Substitutions in a nanobody modelled against a SinR family protein

The starting design is a 120-residue nanobody (VHH) that lies against a SinR family protein, or possibly one domain of it, mainly through its CDR3 loop. All structures and outcomes here come from computational prediction, and real binding may differ.

Target sequence: MNTILIGYDLNKKGQNYETLISEIKKLGTWWHCLDSTWLIKSNATPVSILEKLKQFIDSNDELFITQIYNNSAWIGFNKECSDWLRQNL

Starting nanobody sequence: QVQLQESGGGLVQAGGSLRLSCAASGSTSRIWLMGWYRQAPGKEREQVAGILSSGATSYADSVKGRFTISRDNDTVYLQMNSLKPEDTAVYYCAAERRGPHYTPGDAPYWGQGTQVTVSS

Here is the predicted structure of the unmutated complex.
Amino acid sequence: MNTILIGYDLNKKGQNYETLISEIKKLGTWWHCLDSTWLIKSNATPVSILEKLKQFIDSNDELFITQIYNNSAWIGFNKECSDWLRQNL
Amino acid sequence: QVQLQESGGGLVQAGGSLRLSCAASGSTSRIWLMGWYRQAPGKEREQVAGILSSGATSYADSVKGRFTISRDNDTVYLQMNSLKPEDTAVYYCAAERRGPHYTPGDAPYWGQGTQVTVSS
Repeated sequence: MNTILIGYDLNKKGQNYETLISEIKKLGTWWHCLDSTWLIKSNATPVSILEKLKQFIDSNDELFITQIYNNSAWIGFNKECSDWLRQNL
Repeated sequence: QVQLQESGGGLVQAGGSLRLSCAASGSTSRIWLMGWYRQAPGKEREQVAGILSSGATSYADSVKGRFTISRDNDTVYLQMNSLKPEDTAVYYCAAERRGPHYTPGDAPYWGQGTQVTVSS
């Protein structure tokens, strides 16, 4: 089970965010402690996740998906957000 | 935790208007998503409208052009115009905080609901 980072910029002209967000939450257990950045636990590849999610964004939106590894650092999160990172990175 | 309190429901004739309010209290600083759901008797709860902390909005097709969601700090509003008898339902406020979730799917906090009844 890998940790996948999903980052996006959603332009206000594109107004269908509900489906994108719901689909992200369905991918696995998730971490949403930044406004536009999600971490999920999944065996799916970044390419396969992109193919699924791209149908829920428009041409003005930006989406970045990558696998991340245990060489990470963070600051400023509360305990529950930090605990998830310790457990899953 | 987050507590949500709805208000503004009631009885209205078809074609009329109502404005629902929902005030969030408690640990509200991490609320990034607020919205409205409704449940008619014998039906499943359905999303009506949502608003992100960014201001981006989402609406069910059945209410587009008639309902408007807005947010002011920790209070969300639903302006309902051109009401129809099929809009009759209990309307629930929902909010979601930023954070982790250890199972797939949504993790909203729910209000107790407010009744909206539209008579013909």

Residues are numbered sequentially along each chain, without an antibody numbering scheme. CDR3 runs beside a target strand, forming backbone hydrogen bonds with Trp30 and His32. The binder's Glu96 and Asp106 form salt bridges with target Lys25, and its Arg98 with target Asp35. CDR2 meets the target around Lys12, Tyr17 and Ile21, while Trp32 of CDR1 rests against target Ile21, His32 and Trp38. Each variant is made from, and compared with, the best design so far, called the baseline.

1. P100T is predicted to stabilize the complex. In CDR3, Pro100 lies against target Trp31, Glu80, Cys81 and Trp84, and threonine keeps the contacts with the tryptophans. In CDR2, Ser53 and Ser58 gain hydrogen bonds to target Asp35 and Asn16, while Ser54 loses its bond to Lys12. Removing the proline ring may let the binder settle differently, with threonine's methyl group still suiting the aromatic surface. This variant becomes the baseline.

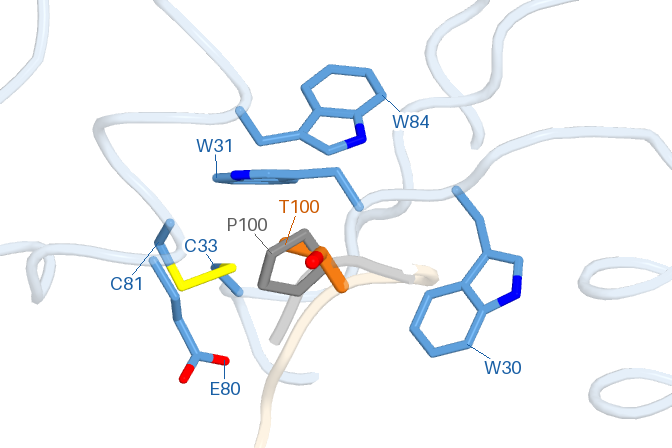
P100T beside target Trp31, Glu80, Cys81 and Trp84, with the old side chain in gray, the new one in orange and target residues in blue. Throughout, dashed lines are the polar contacts of just the one model drawn; a bond that most other predictions lack is treated as absent in the text.

2. S58Y, R98F and P108Y together are predicted to destabilize the complex severely. The model cannot place this variant reliably, so its contacts are unknown. In the baseline, Ser58 bonds to target Asn16, Arg98 pairs with target Asp35, and Pro108 of CDR3 has no consistent partner. Phenylalanine cannot replace that charge pairing, which is one possible cause.

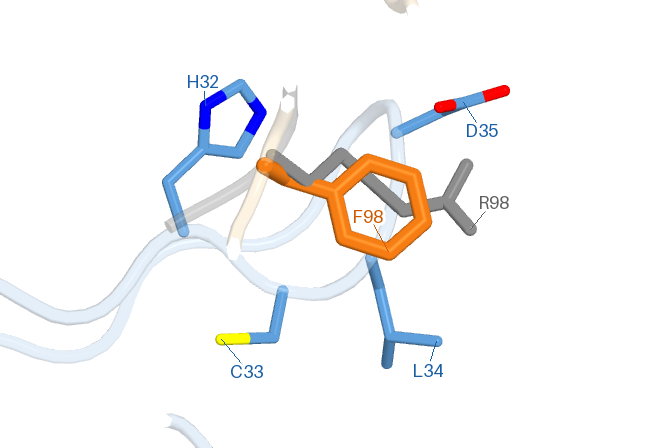
R98F near target His32, Cys33, Leu34 and Asp35, with the variant superimposed on the earlier design's pose.

3. S58F leaves predicted affinity about the same. The serine's hydrogen bond to target Asn16 gives way to a ring lying against target Tyr17 and Glu18, and binder Thr100 gains a hydrogen bond to target Glu80. The exchange appears roughly even, suggesting that there is room for an aromatic group here. The baseline is kept.

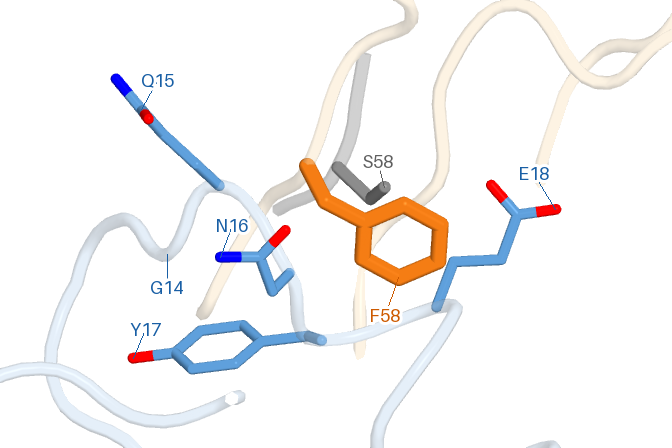
S58F beside target Asn16, Tyr17 and Glu18.

4. With R30G, L52F and G99L, the nanobody is expected to be a far weaker binder. No reliable placement emerges. In the baseline, Arg30 of CDR1 reaches target Gly76 and Asn78, Leu52 of CDR2 touches target Tyr17, and Gly99 bonds backbone to backbone with target His32. A leucine could crowd that close approach, although any of the substitutions may contribute.

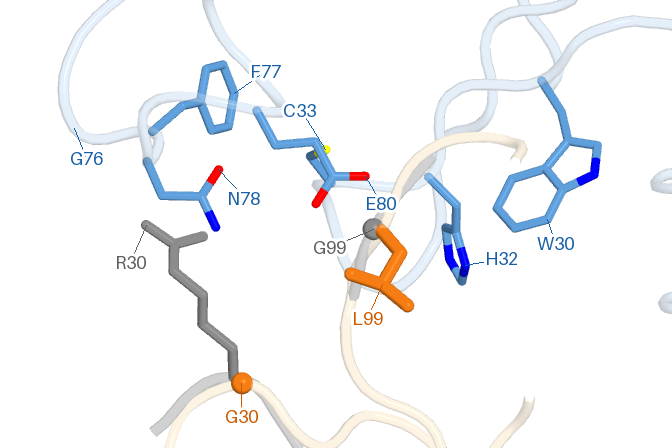
G99L and R30G with target Trp30, His32, Gly76 and Asn78.

5. The combination of S58Y, H101G and T103G is predicted to bind more tightly. Tyr58 lies against target Tyr17 and Glu18. In CDR3, Gly101 gives up the histidine's side-chain contacts with target Thr29 and Trp30 but keeps the backbone bond to Trp30. Gly103 exchanges the threonine's bond to target Glu80 for backbone bonds to Lys25, Gly28 and Trp30, and binder Thr100 now bonds to Glu80. Since a similar ring at 58 was neutral, the glycines may account for the gain by letting the loop approach closely, but neither is tested alone. All three substitutions are carried forward.

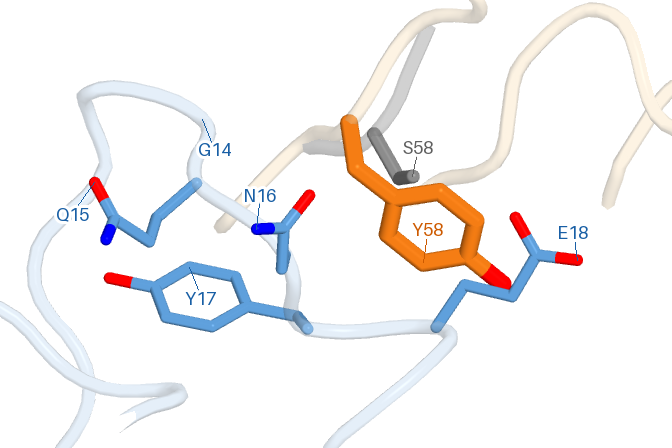
S58Y beside target Asn16, Tyr17 and Glu18.

6. R30V with P108Y gives a predicted loss. Valine drops the arginine's faint contacts around target Cys33 and Asn78, while Tyr108 gains a hydrogen bond to target Glu18. Elsewhere, backbone bonds from binder Thr57 to target Gly14 and from binder Gly103 to target Gly28 disappear. The new contacts may not compensate for this looser fit.

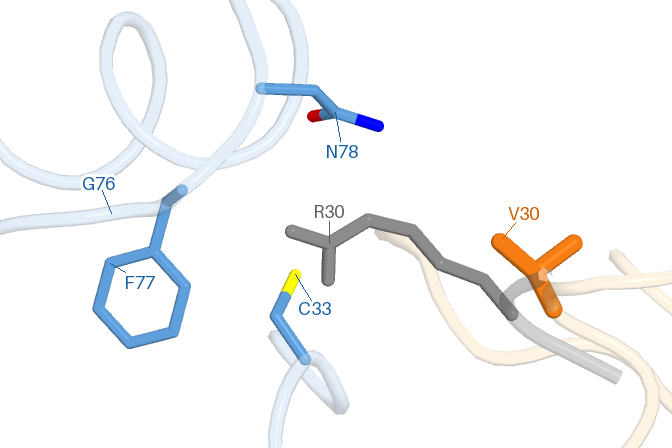
R30V near target Cys33, Gly76, Phe77 and Asn78.

7. Predicted affinity falls sharply with R30T, A56Q and G103Q. Thr30 has no lasting contact, and Gln56 in CDR2 keeps the alanine's contact with target Tyr17 while adding a hydrogen bond. Gln103 only grazes target Thr29 and Trp30, losing the glycine's backbone bonds to Lys25, Gly28 and Trp30. That loss is the likeliest explanation, though binder Arg98 also makes less contact with target Leu34 and Asp35.

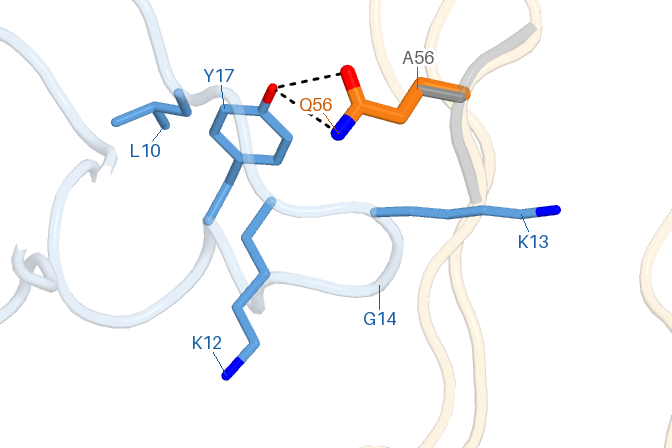
A56Q near target Leu10, Lys12 and Tyr17, with the old binder superimposed on the new pose.

8. S54A with E96R is predicted to stabilize the complex. Position 54 in CDR2 has no consistent target contact before or after. At the base of CDR3, Glu96 pairs with target Lys25, whereas Arg96 pairs with target Glu18, despite lying near the like-charged lysine. Binder Asp106 takes up a salt bridge with Lys25. Providing a partner for both charges of this target helix plausibly explains the gain, although the substitutions are not separated. Both enter the baseline.

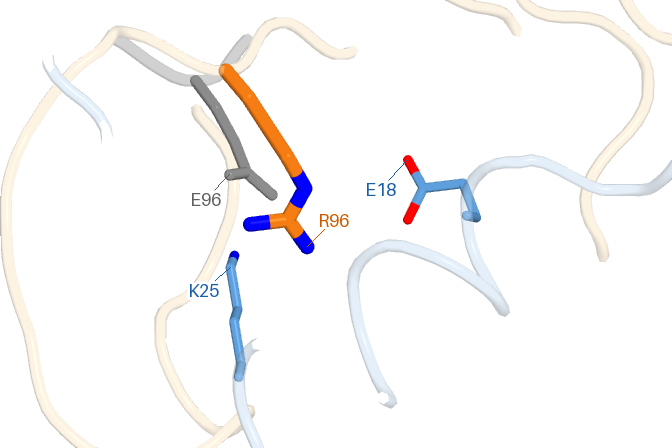
E96R with target Glu18 and Lys25.

9. The variant carrying P104S and D106E, both in CDR3, is predicted to bind more weakly. Ser104 retains the proline's contact with target Lys25 but not with Lys26. Glu106 preserves the salt bridge with Lys25 and the contact with target Trp30. Farther away, binder Tyr37 and Thr57 lose hydrogen bonds to target Glu18 and Gly14, which suggests a small shift in how the nanobody sits.

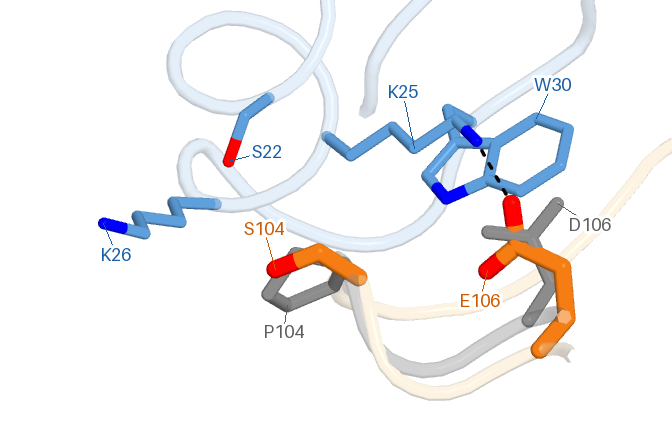
P104S and D106E beside target Lys25, Lys26 and Trp30.

10. G101P alone produces a large predicted loss. Proline touches target Trp30, but the glycine's backbone hydrogen bond to that residue is gone. Binder Tyr102 also leaves target Gly28 and Thr29, and Gly103 loses its backbone bond to target Lys25. Proline has no amide hydrogen and restricts backbone angles, so it probably disrupts the pairing that both histidine and glycine support.

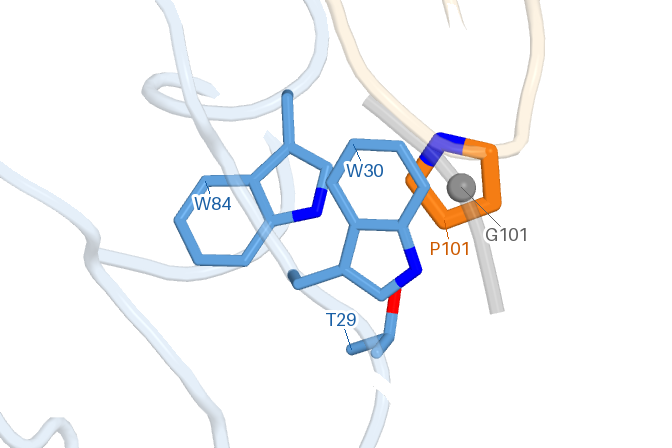
G101P beside target Thr29, Trp30 and Trp84.

11. R98F with P108Y is predicted to destabilize the complex greatly. Phe98 covers the same target stretch as the arginine, His32 to Asp35, but cannot form the salt bridge with Asp35. Tyr108 finds no regular partner, and binder Tyr37 and Gly103 lose bonds to target Glu18 and Gly28. Placing a nonpolar ring beside an unpaired carboxylate is probably costly, though the tyrosine may share responsibility.

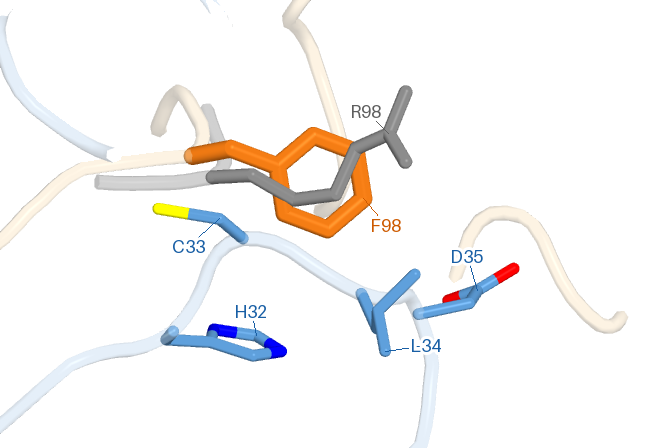
R98F against target His32, Cys33, Leu34 and Asp35.

12. With D106E alone, predicted affinity falls. Glutamate stays against target Trp30 but loses the aspartate's salt bridge with target Lys25. That bridge survives in variant 9, which is also a predicted loss, so its absence cannot be the whole explanation. The longer side chain may simply fit this space less well.

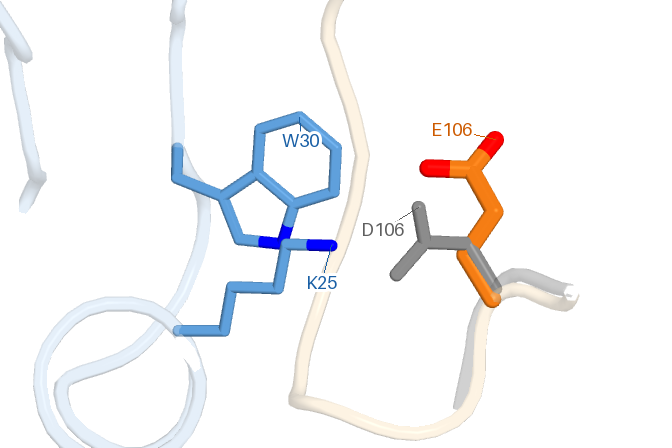
D106E with target Lys25 and Trp30.

13. L52Q, S53T and T100I together are expected to make a weaker binder. Gln52, like the leucine, only brushes target Leu10 and Tyr17. Thr53 loses the serine's hydrogen bond to target Asp35. Ile100 still lies against target Trp31 and Trp84 but no longer hydrogen-bonds to Glu80. The loss of polar partners for these acidic residues is a reasonable explanation, though it cannot be assigned to one substitution.

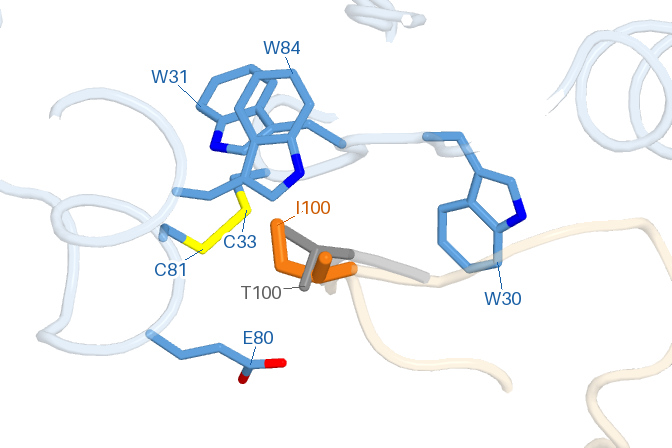
T100I beside target Trp31, Glu80 and Trp84.

14. The variant with A54R, Y102E and P108Y is predicted to bind much more weakly. Arg54 gains a salt bridge with target Asp9, and Tyr108 a hydrogen bond to target Glu18. Glu102 keeps the tyrosine's contact with target Thr29 but not with Gly28, and neighbouring Gly103 loses its backbone bond to target Lys25. Disturbing this part of CDR3 may outweigh the added polar contacts.

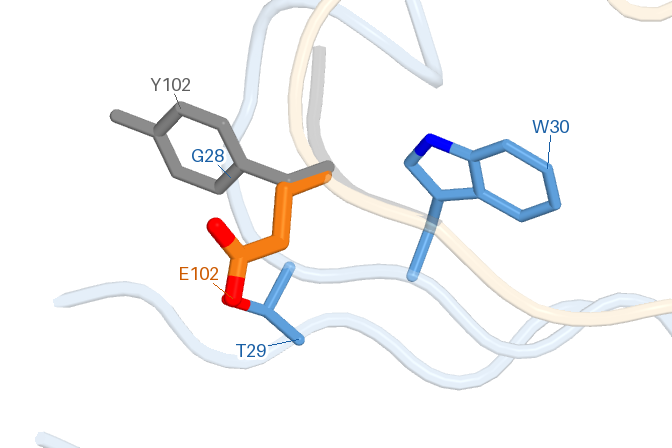
Y102E beside target Gly28, Thr29 and Trp30.

15. R96E, R98F and P108Y give a predicted loss. Glu96 pairs with target Lys25 instead of Glu18, and binder Asp106 loses its own bridge to that lysine. Phe98 again lacks the salt bridge with target Asp35, and Tyr108 has no stable contact. The loss is smaller than in variant 11, which differs only in retaining Arg96. The contacts do not clearly explain this, and the preferred charge at 96 may depend on the rest of the loop.

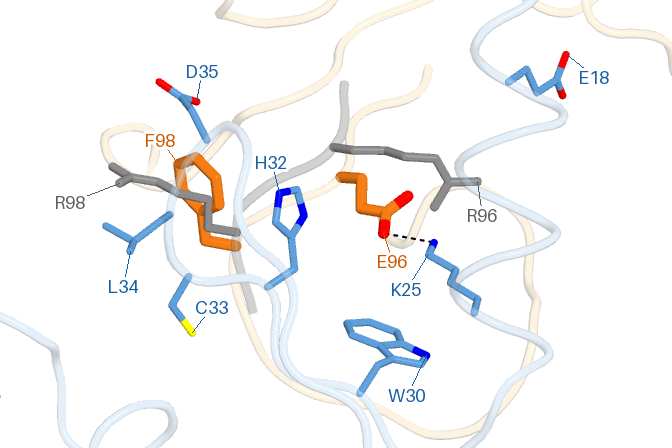
R98F and R96E with target Glu18, Lys25, His32 and Asp35.

16. A56V with G101S is predicted to destabilize the complex. Val56 keeps the alanine's contact with target Leu10 but exchanges Tyr17 for Asn11 and Lys12, and adjacent Thr57 loses its backbone bond to target Gly14. Ser101 preserves the backbone bond to target Trp30 and adds contacts there, while binder Tyr102 leaves target Gly28 and meets Trp84. Extra bulk may displace either loop.

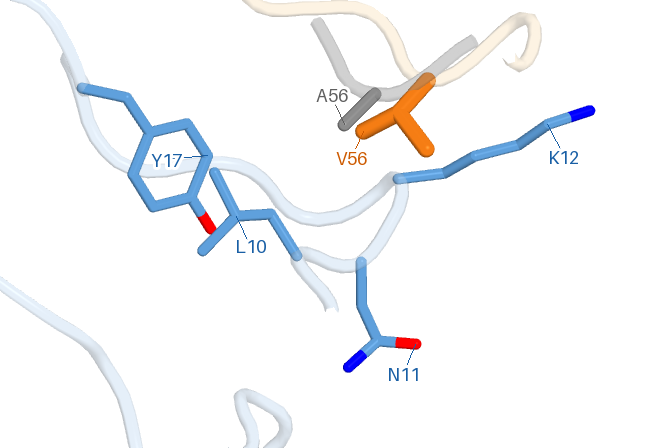
A56V beside target Leu10, Asn11, Lys12 and Tyr17.

17. P104S alone has no appreciable effect on predicted affinity. Serine keeps the proline's contact with target Lys26 but not with Lys25, which binder Asp106 now lies against. Binder Thr57 trades its bond to target Gly14 for one to Lys12. The proline therefore seems dispensable, pointing to D106E as the main cause of the loss in variant 9. The baseline is unchanged.

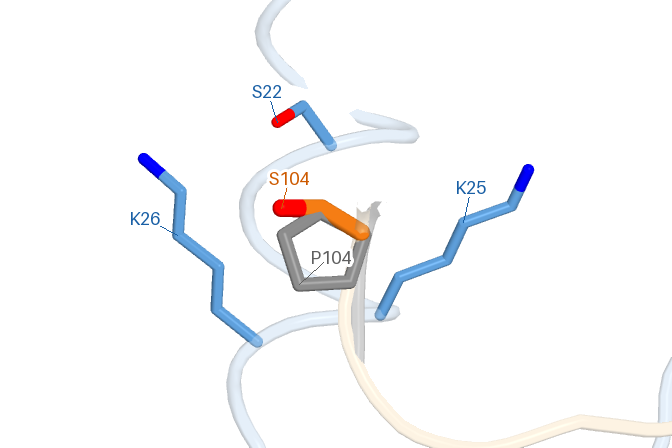
P104S near target Ser22, Lys25 and Lys26.

18. With A56V, T57W and R98M, the nanobody is expected to be a weaker binder. Val56 loses the alanine's contacts with target Leu10 and Tyr17, and Trp57 only skims target Gly14 and Gln15, without the threonine's backbone bond. Met98 follows the arginine's path along target His32 to Asp35 but forms no salt bridge. Both a bulkier CDR2 and the missing charge could contribute.

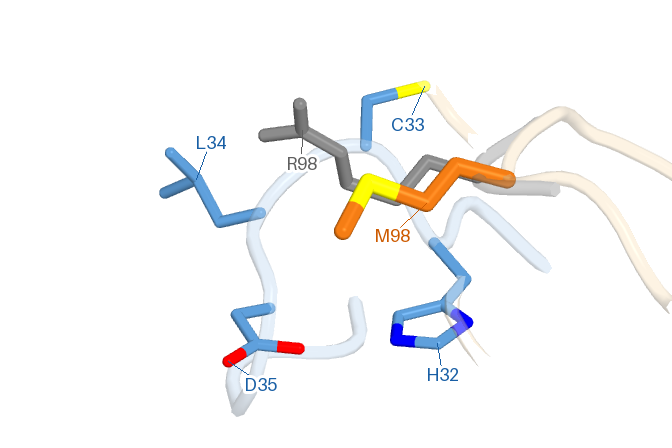
R98M against target His32, Cys33, Leu34 and Asp35.

The best design overall is variant 8, which carries S54A, S58Y, E96R, P100T, H101G and T103G. It is predicted to bind far more tightly than the starting design, and its interface is modelled with confidence.

Final nanobody sequence: QVQLQESGGGLVQAGGSLRLSCAASGSTSRIWLMGWYRQAPGKEREQVAGILSAGATYYADSVKGRFTISRDNDTVYLQMNSLKPEDTAVYYCAARRRGTGYGPGDAPYWGQGTQVTVSS

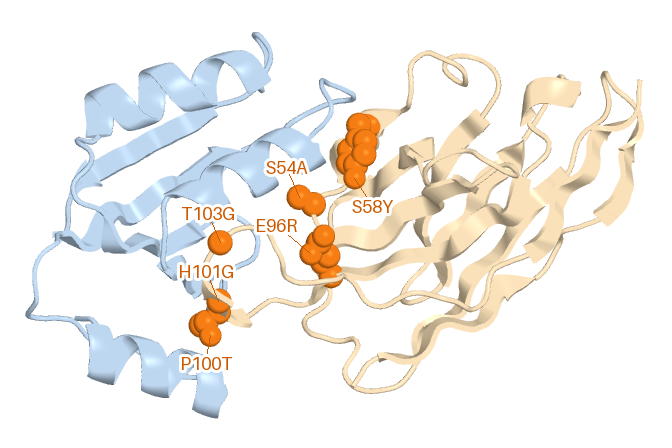
The final complex, with the target in pale blue, the binder in pale orange and side chains that differ from the start as orange spheres.

On this target, the predictions favor a CDR3 whose backbone can hydrogen-bond closely with Lys25, Gly28, Trp30 and His32. Glycines at binder positions 99, 101 and 103 suit that arrangement, with Tyr102 against target Gly28 and Thr29. Threonine is preferred to proline at 100, where it touches target Trp31 and Trp84 and bonds to Glu80.

Around this core, the predictions favor matched charges: binder Arg98 for target Asp35, the short Asp106 for target Lys25 and, less certainly, Arg96 for target Glu18. In CDR2, the preferred design has Ser53 bonding to target Asp35, a small Ala56 against Leu10 and Tyr17, and Thr57 beside Gly14. Position 58 accommodates an aromatic ring, and 104 tolerates serine.

The clearest substitutions to avoid are proline at 101 and glutamate at 106, each a predicted loss on its own. Nonpolar residues at 98, larger residues at 56, glutamine at 103, tyrosine at 108 and replacements of Arg30 appear only in variants predicted to bind more weakly, but always alongside other substitutions, so the case against each is less firm.